Mutating a nanobody against a DUF7352 domain-containing protein

The surface this nanobody covers is made of neighboring beta strands and the loops at their ends, and it offers both side chains to lean on and exposed backbone to pair with. It belongs to a DUF7352 domain-containing protein from Oceanospirillales, and the sequence used here may be a single domain of that protein.

Target sequence: MKTIHKYPLQEGINTLTLKQGFRIVRSEYLLIEKAVYLWIEEPLAVATPECSCQFKVVKTGEPIPENYVYLDTALDTLGPEAYHVYQLPAQEKQYQLSEVLQPPRKINQAALALLRQY

Starting nanobody: QVQLQESGGGLVAAGGSLRLSCAASGNISSFDSMGWYRQAPGKERELVASITSRGIISYADSVKGRFTISRDNAKNTVYLAMASLKPEDTAVYYCAAALPRGGLAWGYGEEDYDYWGQGTQVTVSS

Backbone model:
């Protein structure tokens, strides 16, 4: 079973926590709230794993990194402004941090302690 | 019908590297998401990495910085470069692919993948 949630976005970078299986359906600029919104279909099941996703809202003419992925443009129906929504790539270059994972293995620690007693 | 074929698995010493390949054959040339899952004995299958046709990449935390996913859309092929391999990476590795589903973007979960390969064994000796 699924539902659609509404998420406000600010200009610049936004981080959303979303359930796996989500689908971004639409973007729109809501005049009264003066903000871009995403409508996102998500599973209702509480145990569904979540992911962290980043989106950037920019106006026409603002610089955009080459690796950002265009999603949609929300128009201000009363003005000339257009708000462009991009998805940021996931962070992929942290293998040095993941290499420093754990203290020495417990088996090694236990064996070392026993050897030190002798 | 669409078939996924993994290659590049095998036995490697800890600290070593492997490169997995998965080629899709058949009538379909426009997968949206392609990725790799793995299943170790007695464990649930888990996402390793995925990449969309527009280049959105996801990694499991346990492989970030060590594994690199890439794809060649023209060949319908996805690759997994595995470096700094650990015994904990020992598993059967499955290629998976998902058809486009509409909407602006998808966060594909395991159940959203339409096609699965037979799997290739990766064994990392200590």
């Amino acid at each position: 079973m699924k539902t659609i949630h509404k998420y406000p976005l600010q200009e610049g970078i936004n981080t959303l926590t979303l359930k796996q299986g989500f689908r971004i359906v639409r973007s729109e600029y809501l005049l009264i709230e003066k903000a871009v919104y995403l409508w996102i279909e998500e599973p209702l099941a509480v145990a569904t794993p979540e992911c962290s996703c980043q989106f950037k809202v920019v106006k026409t003419g603002e610089p955009i990194p080459e690796n950002y992925v265009y999603l949609d443009t929300a128009l201000d129906t009363l003005g000339p402004e257009a708000y462009h929504v991009y998805q940021l790539p996931a962070q992929e270059k942290q293998y040095q941090l993941s290499e420093v994972l754990q203290p020495p293995r417990k088996i090694n620690q236990a064996a070392l302690a026993l050897l030190r007693q002798y | 019908q669409v078939q996924l074929q993994e290659s590049g698995g095998g036995l490697v010493a800890a600290g070593g590297s492997l490169r997995l390949s998965c080629a899709a054959s058949g009538n379909i040339s426009s997968f949206d998401s392609m990725g790799w899952y793995r299943q170790a004995p007695g464990k649930e299958r888990e996402l390793v990495a995925s990449i969309t046709s527009r280049g959105i990449i996801s990694y499991a935390d346990s492989v970030k910085g060590r594994f690199t996913i890439s794809r060649d859309n023209a060949k319908n092929t996805v690759y997994l470069a595995m470096a700094s391999l650990k015994p904990e990476d020992t598993a059967v590795y499955y290629c998976a692919a998902a058809l486009p589903r509409g909407g602006l973007a998808w966060g594909y979960g395991e159940e959203d993948y339409d096609y699965w390969g037979q799997g290739t064994q990766v064994t990392v000796s200590s």

Residues are numbered sequentially along each chain, not by an antibody scheme. Every structure here, and every gain, loss or lack of change in binding, comes from computation rather than measurement.

In the starting model, the binder's CDR3 loop runs along a target strand. Binder residues L104 and A105 make backbone-to-backbone hydrogen bonds with target I24, and binder G107 does the same with target G21 and F22. L104 also nestles against target I24, V25, R26 and D72, while binder W106 lies against target R23. From the CDR2 loop, R54 and I56 reach a second patch, formed by target V69, Y70 and Q87.

Problem: What happens when the mutation G107T puts a small, branched side chain into CDR3?

Solution: Predicted affinity falls sharply. The glycine pairs its backbone with target G21 and F22, whereas the threonine variant cannot be placed reliably on the target. A side chain may crowd this close approach or disfavor the backbone shape it requires. The starting design is kept.

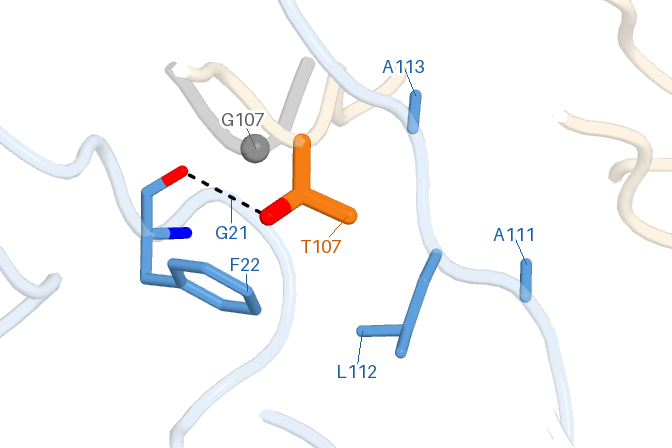
G107T near target G21 and F22, with the old residue in gray, the new one in orange and target residues in blue. Throughout, dashed lines are the polar contacts of just the one model drawn; the text goes by what most predictions agree on, which may be fewer bonds.

Problem: A105K trades a methyl group in CDR3 for a long, positive side chain. How does this variant fare?

Solution: It is predicted to impair binding severely. Alanine both touches target I24 and hydrogen bonds to its backbone, but with lysine no dependable complex emerges. The site may be too tight for so long a residue, and A105 stays.

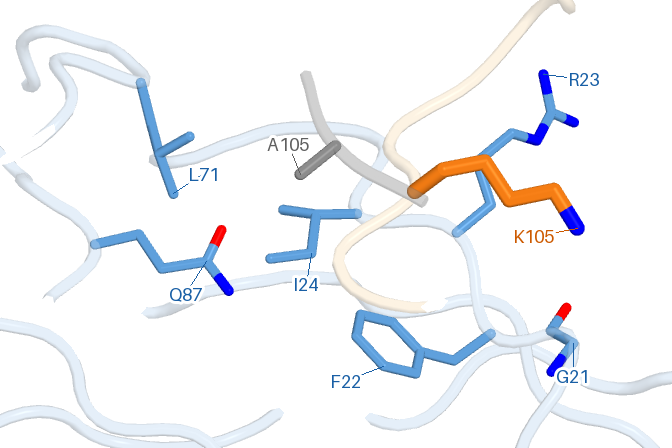
A105K laid onto the earlier design's pose, near target R23, I24, L71 and Q87.

Problem: In CDR2, R54N shortens a side chain and removes its charge. What is the effect?

Solution: Predicted affinity is about the same. Asparagine still touches target V69 but lacks arginine's hydrogen bond to the backbone of target Y70. The binder also shifts, bringing its K64 against target E92, which may offset that loss. The mutation is not carried forward.

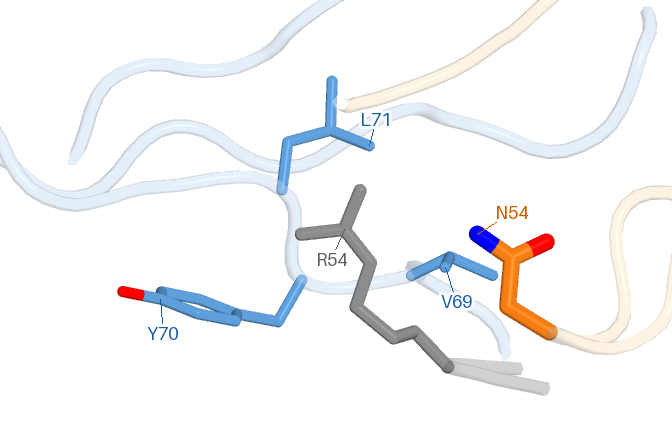
R54N beside target V69, Y70 and L71.

Problem: What does a lysine do in place of another CDR3 glycine, as in G103K?

Solution: Predicted affinity drops far below that of the starting design. G103 only grazes target R23 and I24, yet the variant has no convincing bound position. Such light contact does not explain the loss; perhaps glycine lets the loop bend into place.

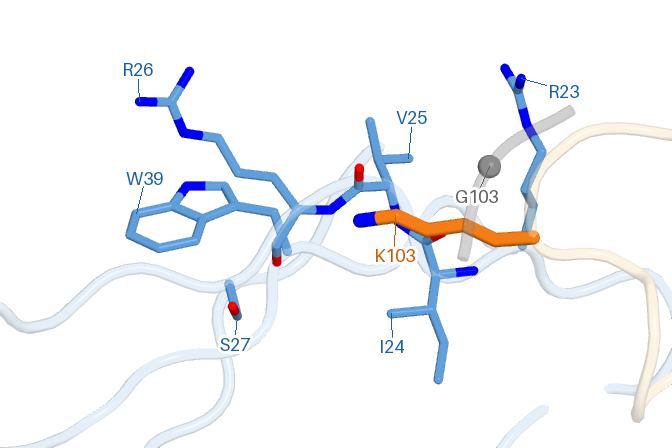
G103K superimposed on the earlier design's pose, with target R23 through S27 and W39.

Problem: One residue earlier, G102Y introduces an aromatic ring. Which way does the prediction go?

Solution: Predicted affinity falls steeply. The glycine just brushes target R23, and although tyrosine can in principle stack on arginine, the model finds no trustworthy arrangement for this variant. The ring may disturb the loop's shape, and it is not kept.

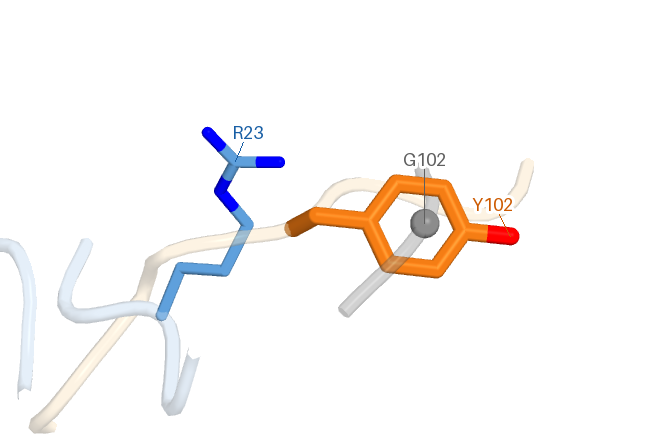
G102Y laid onto the earlier design's pose, beside target R23.

Problem: How does position 107 respond to a flat, hydrophobic side chain, in G107F?

Solution: The mutation is predicted to impair binding greatly. The backbone pairing with target G21 and F22 gives way to an uncertain placement of the whole binder. Threonine and phenylalanine differ widely, so the shared problem is probably the loss of glycine.

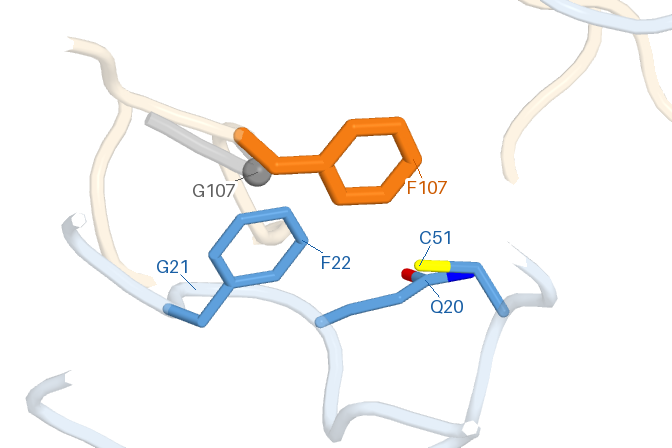
G107F with target Q20, G21, F22 and C51.

Problem: I56L moves a side-chain branch in CDR2 without changing the residue's size. Does it matter?

Solution: Yes, predicted affinity rises, and this variant becomes the best design so far. Leucine rests against target V69 and Q87, just as isoleucine does, while the binder's position shifts. The unchanged partners leave the gain unexplained, though leucine's shape may allow a better overall fit in this design.

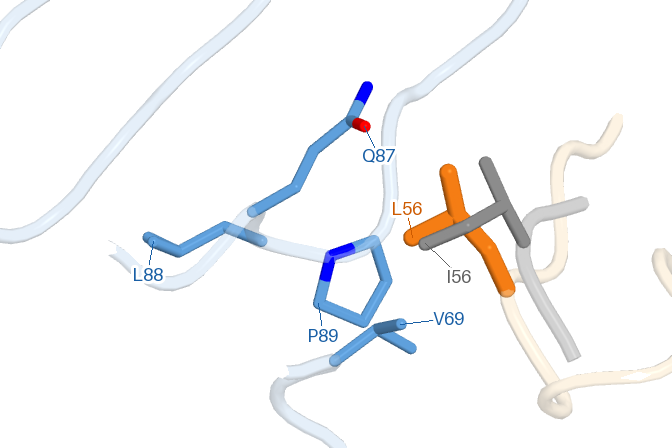
I56L next to target V69, Q87, L88 and P89.

Problem: With L56 in place, what comes of A105I, a larger hydrophobic residue in CDR3?

Solution: A large fall in predicted affinity follows. Alanine sits against target I24 with their backbones bonded, but the isoleucine variant has no well-defined binding mode. Since isoleucine is uncharged, bulk is a likelier cause than charge for both this result and that of lysine.

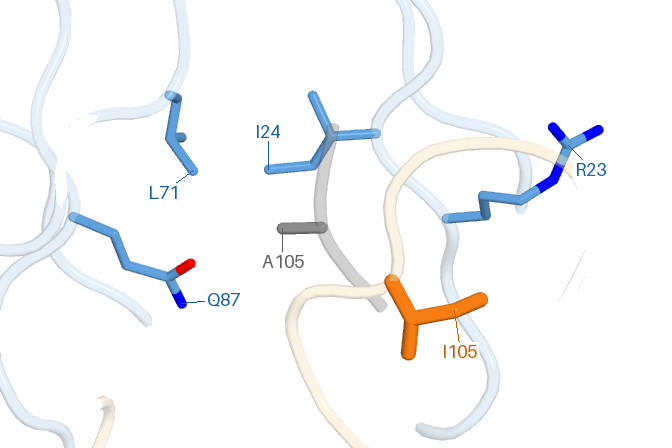
A105I overlaid on the earlier design's pose, near target R23, I24, L71 and Q87.

Problem: Leucine has no ring and branches farther from the backbone than threonine. How does G107L compare with the best design so far?

Solution: Its predicted affinity is far lower. Once more, a complex with hydrogen bonds to target G21 and F22 is replaced by a doubtful one. This supports the idea that the pairing depends on glycine's small size or backbone freedom.

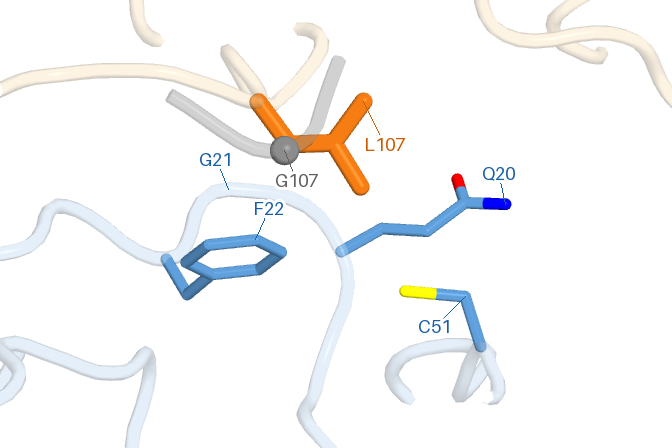
G107L with target Q20, G21, F22 and C51.

Problem: What if position 103 takes a neutral, polar side chain, through G103Q?

Solution: This is predicted to impair binding badly. Glycine's faint contact with target R23 and I24 has no reliable counterpart in the variant, whose placement is uncertain. Positive charge therefore seems insufficient to explain the earlier lysine result, and G103 remains.

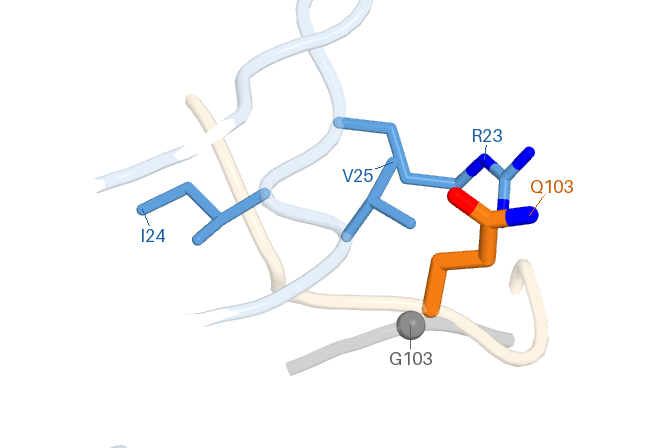
G103Q laid onto the earlier design's pose, beside target R23, I24 and V25.

Problem: W106F exchanges the large aromatic side chain in the middle of CDR3 for a smaller one. What follows?

Solution: Predicted affinity rises markedly. In the I56L design, tryptophan lies against target G21 and R23; phenylalanine keeps those partners and adds target F22. The smaller ring may settle more closely along the strand that its neighbors hold by their backbones. The best design so far now carries I56L and W106F.

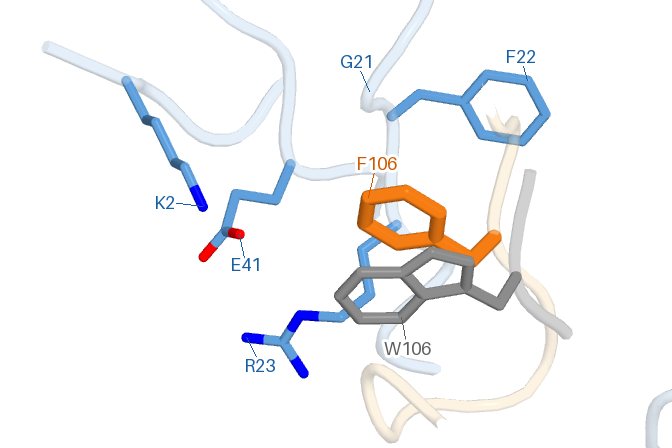
W106F among target K2, G21, F22, R23 and E41.

Problem: R101E reverses a charge earlier in CDR3. How does the design respond?

Solution: Its predicted affinity falls a long way. Binder R101 has only marginal contact with target R23, and glutamate might seem the better neighbor for that positive residue, but the variant yields no credible complex. The contacts do not show why; arginine may help organize the loop itself.

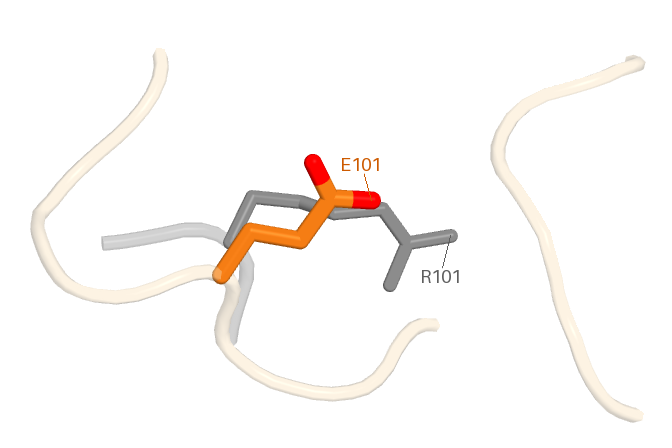
R101E laid onto the earlier design's pose, with no target residue close enough to be drawn.

Problem: What is the result of A105Q, which brings in a flexible, uncharged amide?

Solution: Glutamine is predicted to impair binding strongly. Alanine's close fit and backbone bonding with target I24 can no longer be modelled with confidence. Charged, hydrophobic and polar replacements have now behaved alike, which points to limited room.

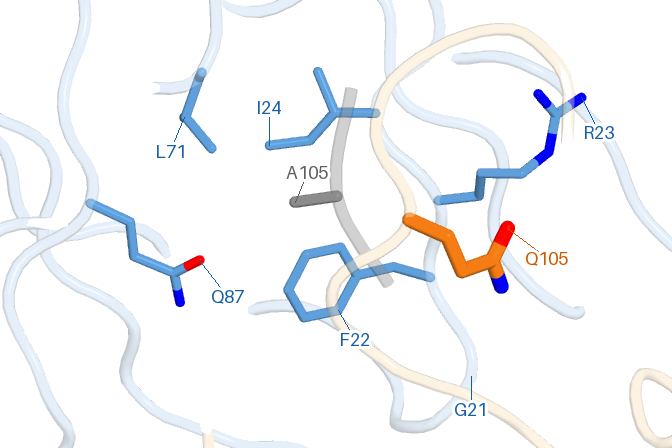
A105Q near target G21 through I24, L71 and Q87.

Problem: L56I restores the original CDR2 residue, this time alongside F106. What does that do?

Solution: Predicted affinity holds roughly steady. Either residue touches target V69 and Q87. With isoleucine the binder shifts, its I57 forms a backbone hydrogen bond with target P89, and its L104 reaches target L71. These additions may compensate, so leucine's earlier advantage seems to depend on context. The best design so far keeps L56.

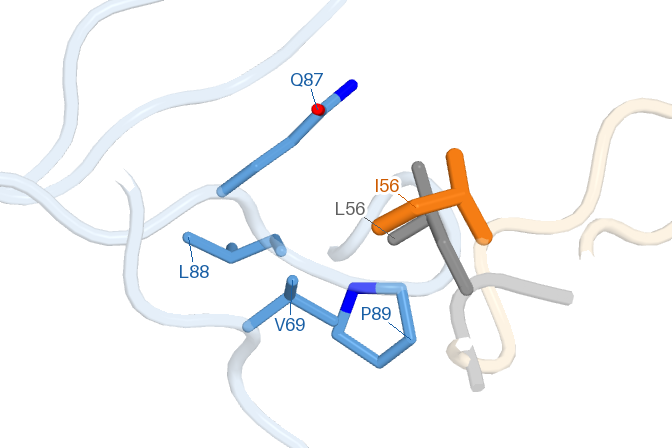
L56I next to target V69, Q87, L88 and P89.

Problem: How does G103K behave in a design that has both L56 and F106?

Solution: Predicted affinity again falls heavily. Glycine still only skims target R23 and I24, and lysine again leaves the binder without a clear position. The mutations elsewhere do not appear to relax the preference for glycine.

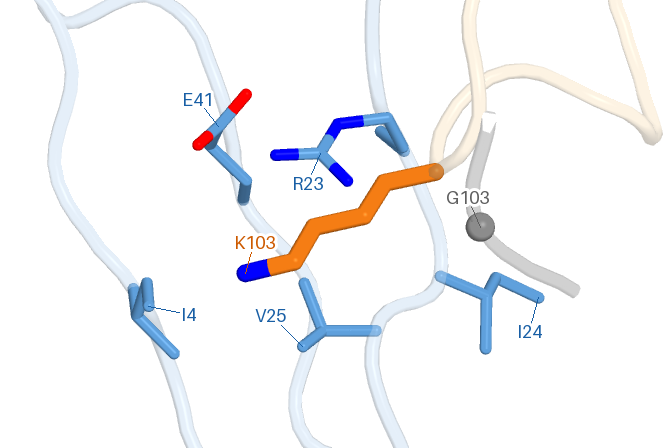
G103K superimposed on the earlier design's pose, with target I4, R23, I24, V25 and E41.

Problem: And what of a negative charge at that position, G103E?

Solution: It too is predicted to impair binding severely. Target R23, which the glycine lightly touches along with I24, is a conceivable salt-bridge partner, but no dependable complex is found. With positive, neutral and negative side chains all rejected, loop geometry or crowding is the more plausible explanation.

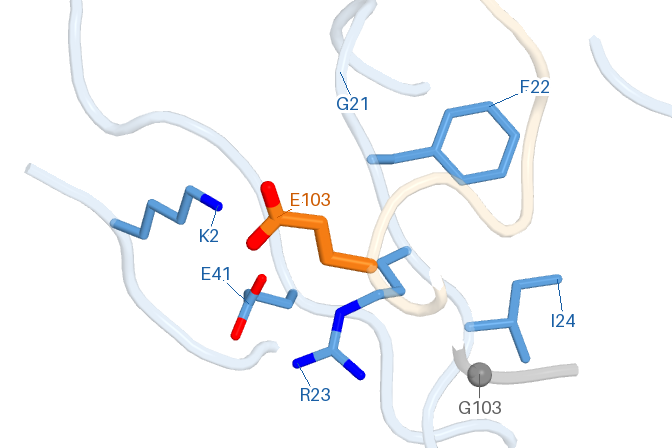
G103E overlaid on the earlier design's pose, with target K2, G21 through I24 and E41.

Problem: R101L replaces the CDR3 arginine with a hydrophobic residue. Where does this variant land?

Solution: It lands far below the best design so far in predicted affinity. Arginine hardly meets target R23, yet with leucine the bound arrangement becomes uncertain. An added negative charge is thus unlikely to be the whole story for R101E, and an indirect structural role for arginine remains possible.

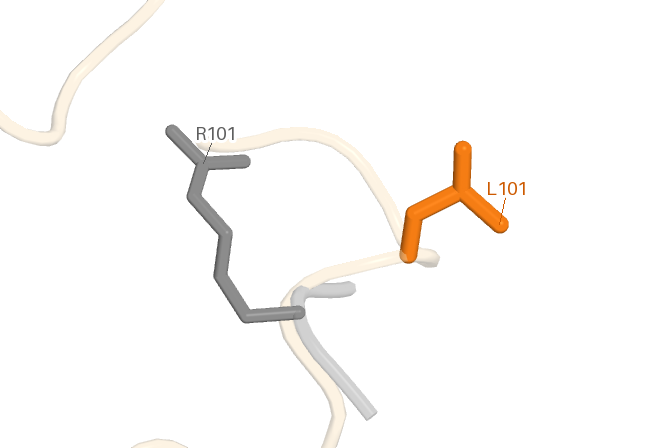
R101L laid onto the earlier design's pose, with no target residue near enough to be drawn.

Problem: Farther along CDR3, E110H swaps a carboxylate for an imidazole ring. What changes?

Solution: Predicted affinity is essentially unchanged. The binder shifts, but histidine, like glutamate, makes only glancing contact with target Q20. This position probably lies at the rim of the interface, where neither side chain contributes much. The mutation is not adopted.

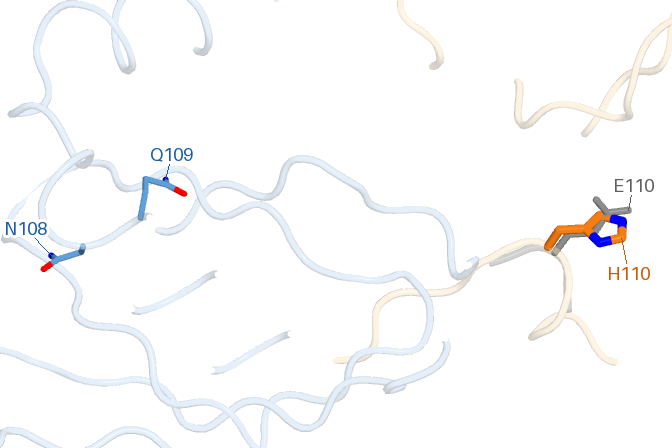
E110H with target N108 and Q109.

The best design overall combines I56L and W106F. Its predicted affinity is far higher than that of the starting nanobody, and its interface is modelled with confidence.

Final nanobody: QVQLQESGGGLVAAGGSLRLSCAASGNISSFDSMGWYRQAPGKERELVASITSRGLISYADSVKGRFTISRDNAKNTVYLAMASLKPEDTAVYYCAAALPRGGLAFGYGEEDYDYWGQGTQVTVSS

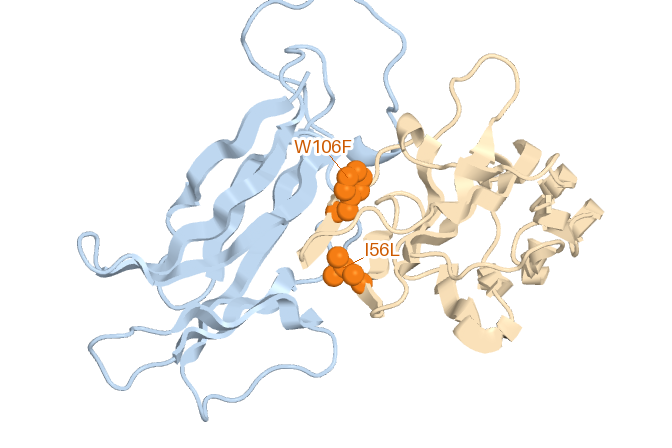
The whole final complex, with the target in pale blue, the binder in pale orange and the side chains changed by I56L and W106F as orange spheres.

Against this target, the predictions favor a CDR3 that pairs backbone to backbone with the strand from G21 to I24. Binder L104, A105 and G107 carry that pairing. They favor a small alanine at 105 and glycine at 107, while L104 makes broad side-chain contact but is untested by mutation. At binder position 106, phenylalanine is preferred to tryptophan for lying along target G21, F22 and R23.

On the second patch, the models place a branched hydrophobic residue at binder position 56 against target V69 and Q87, with leucine and isoleucine about equal once F106 is present. Binder positions 54 and 110 each tolerate the one replacement tried. The final model also leaves binder D61 near the like-charged target E92, a possible repulsion whose cost is untested.

The predictions argue against larger side chains at binder positions 105 and 107, and against replacing R101, G102 or G103. That stretch scarcely touches the target, but it may shape the loop that holds the strand, so light contact alone is a poor sign that a residue is free to change.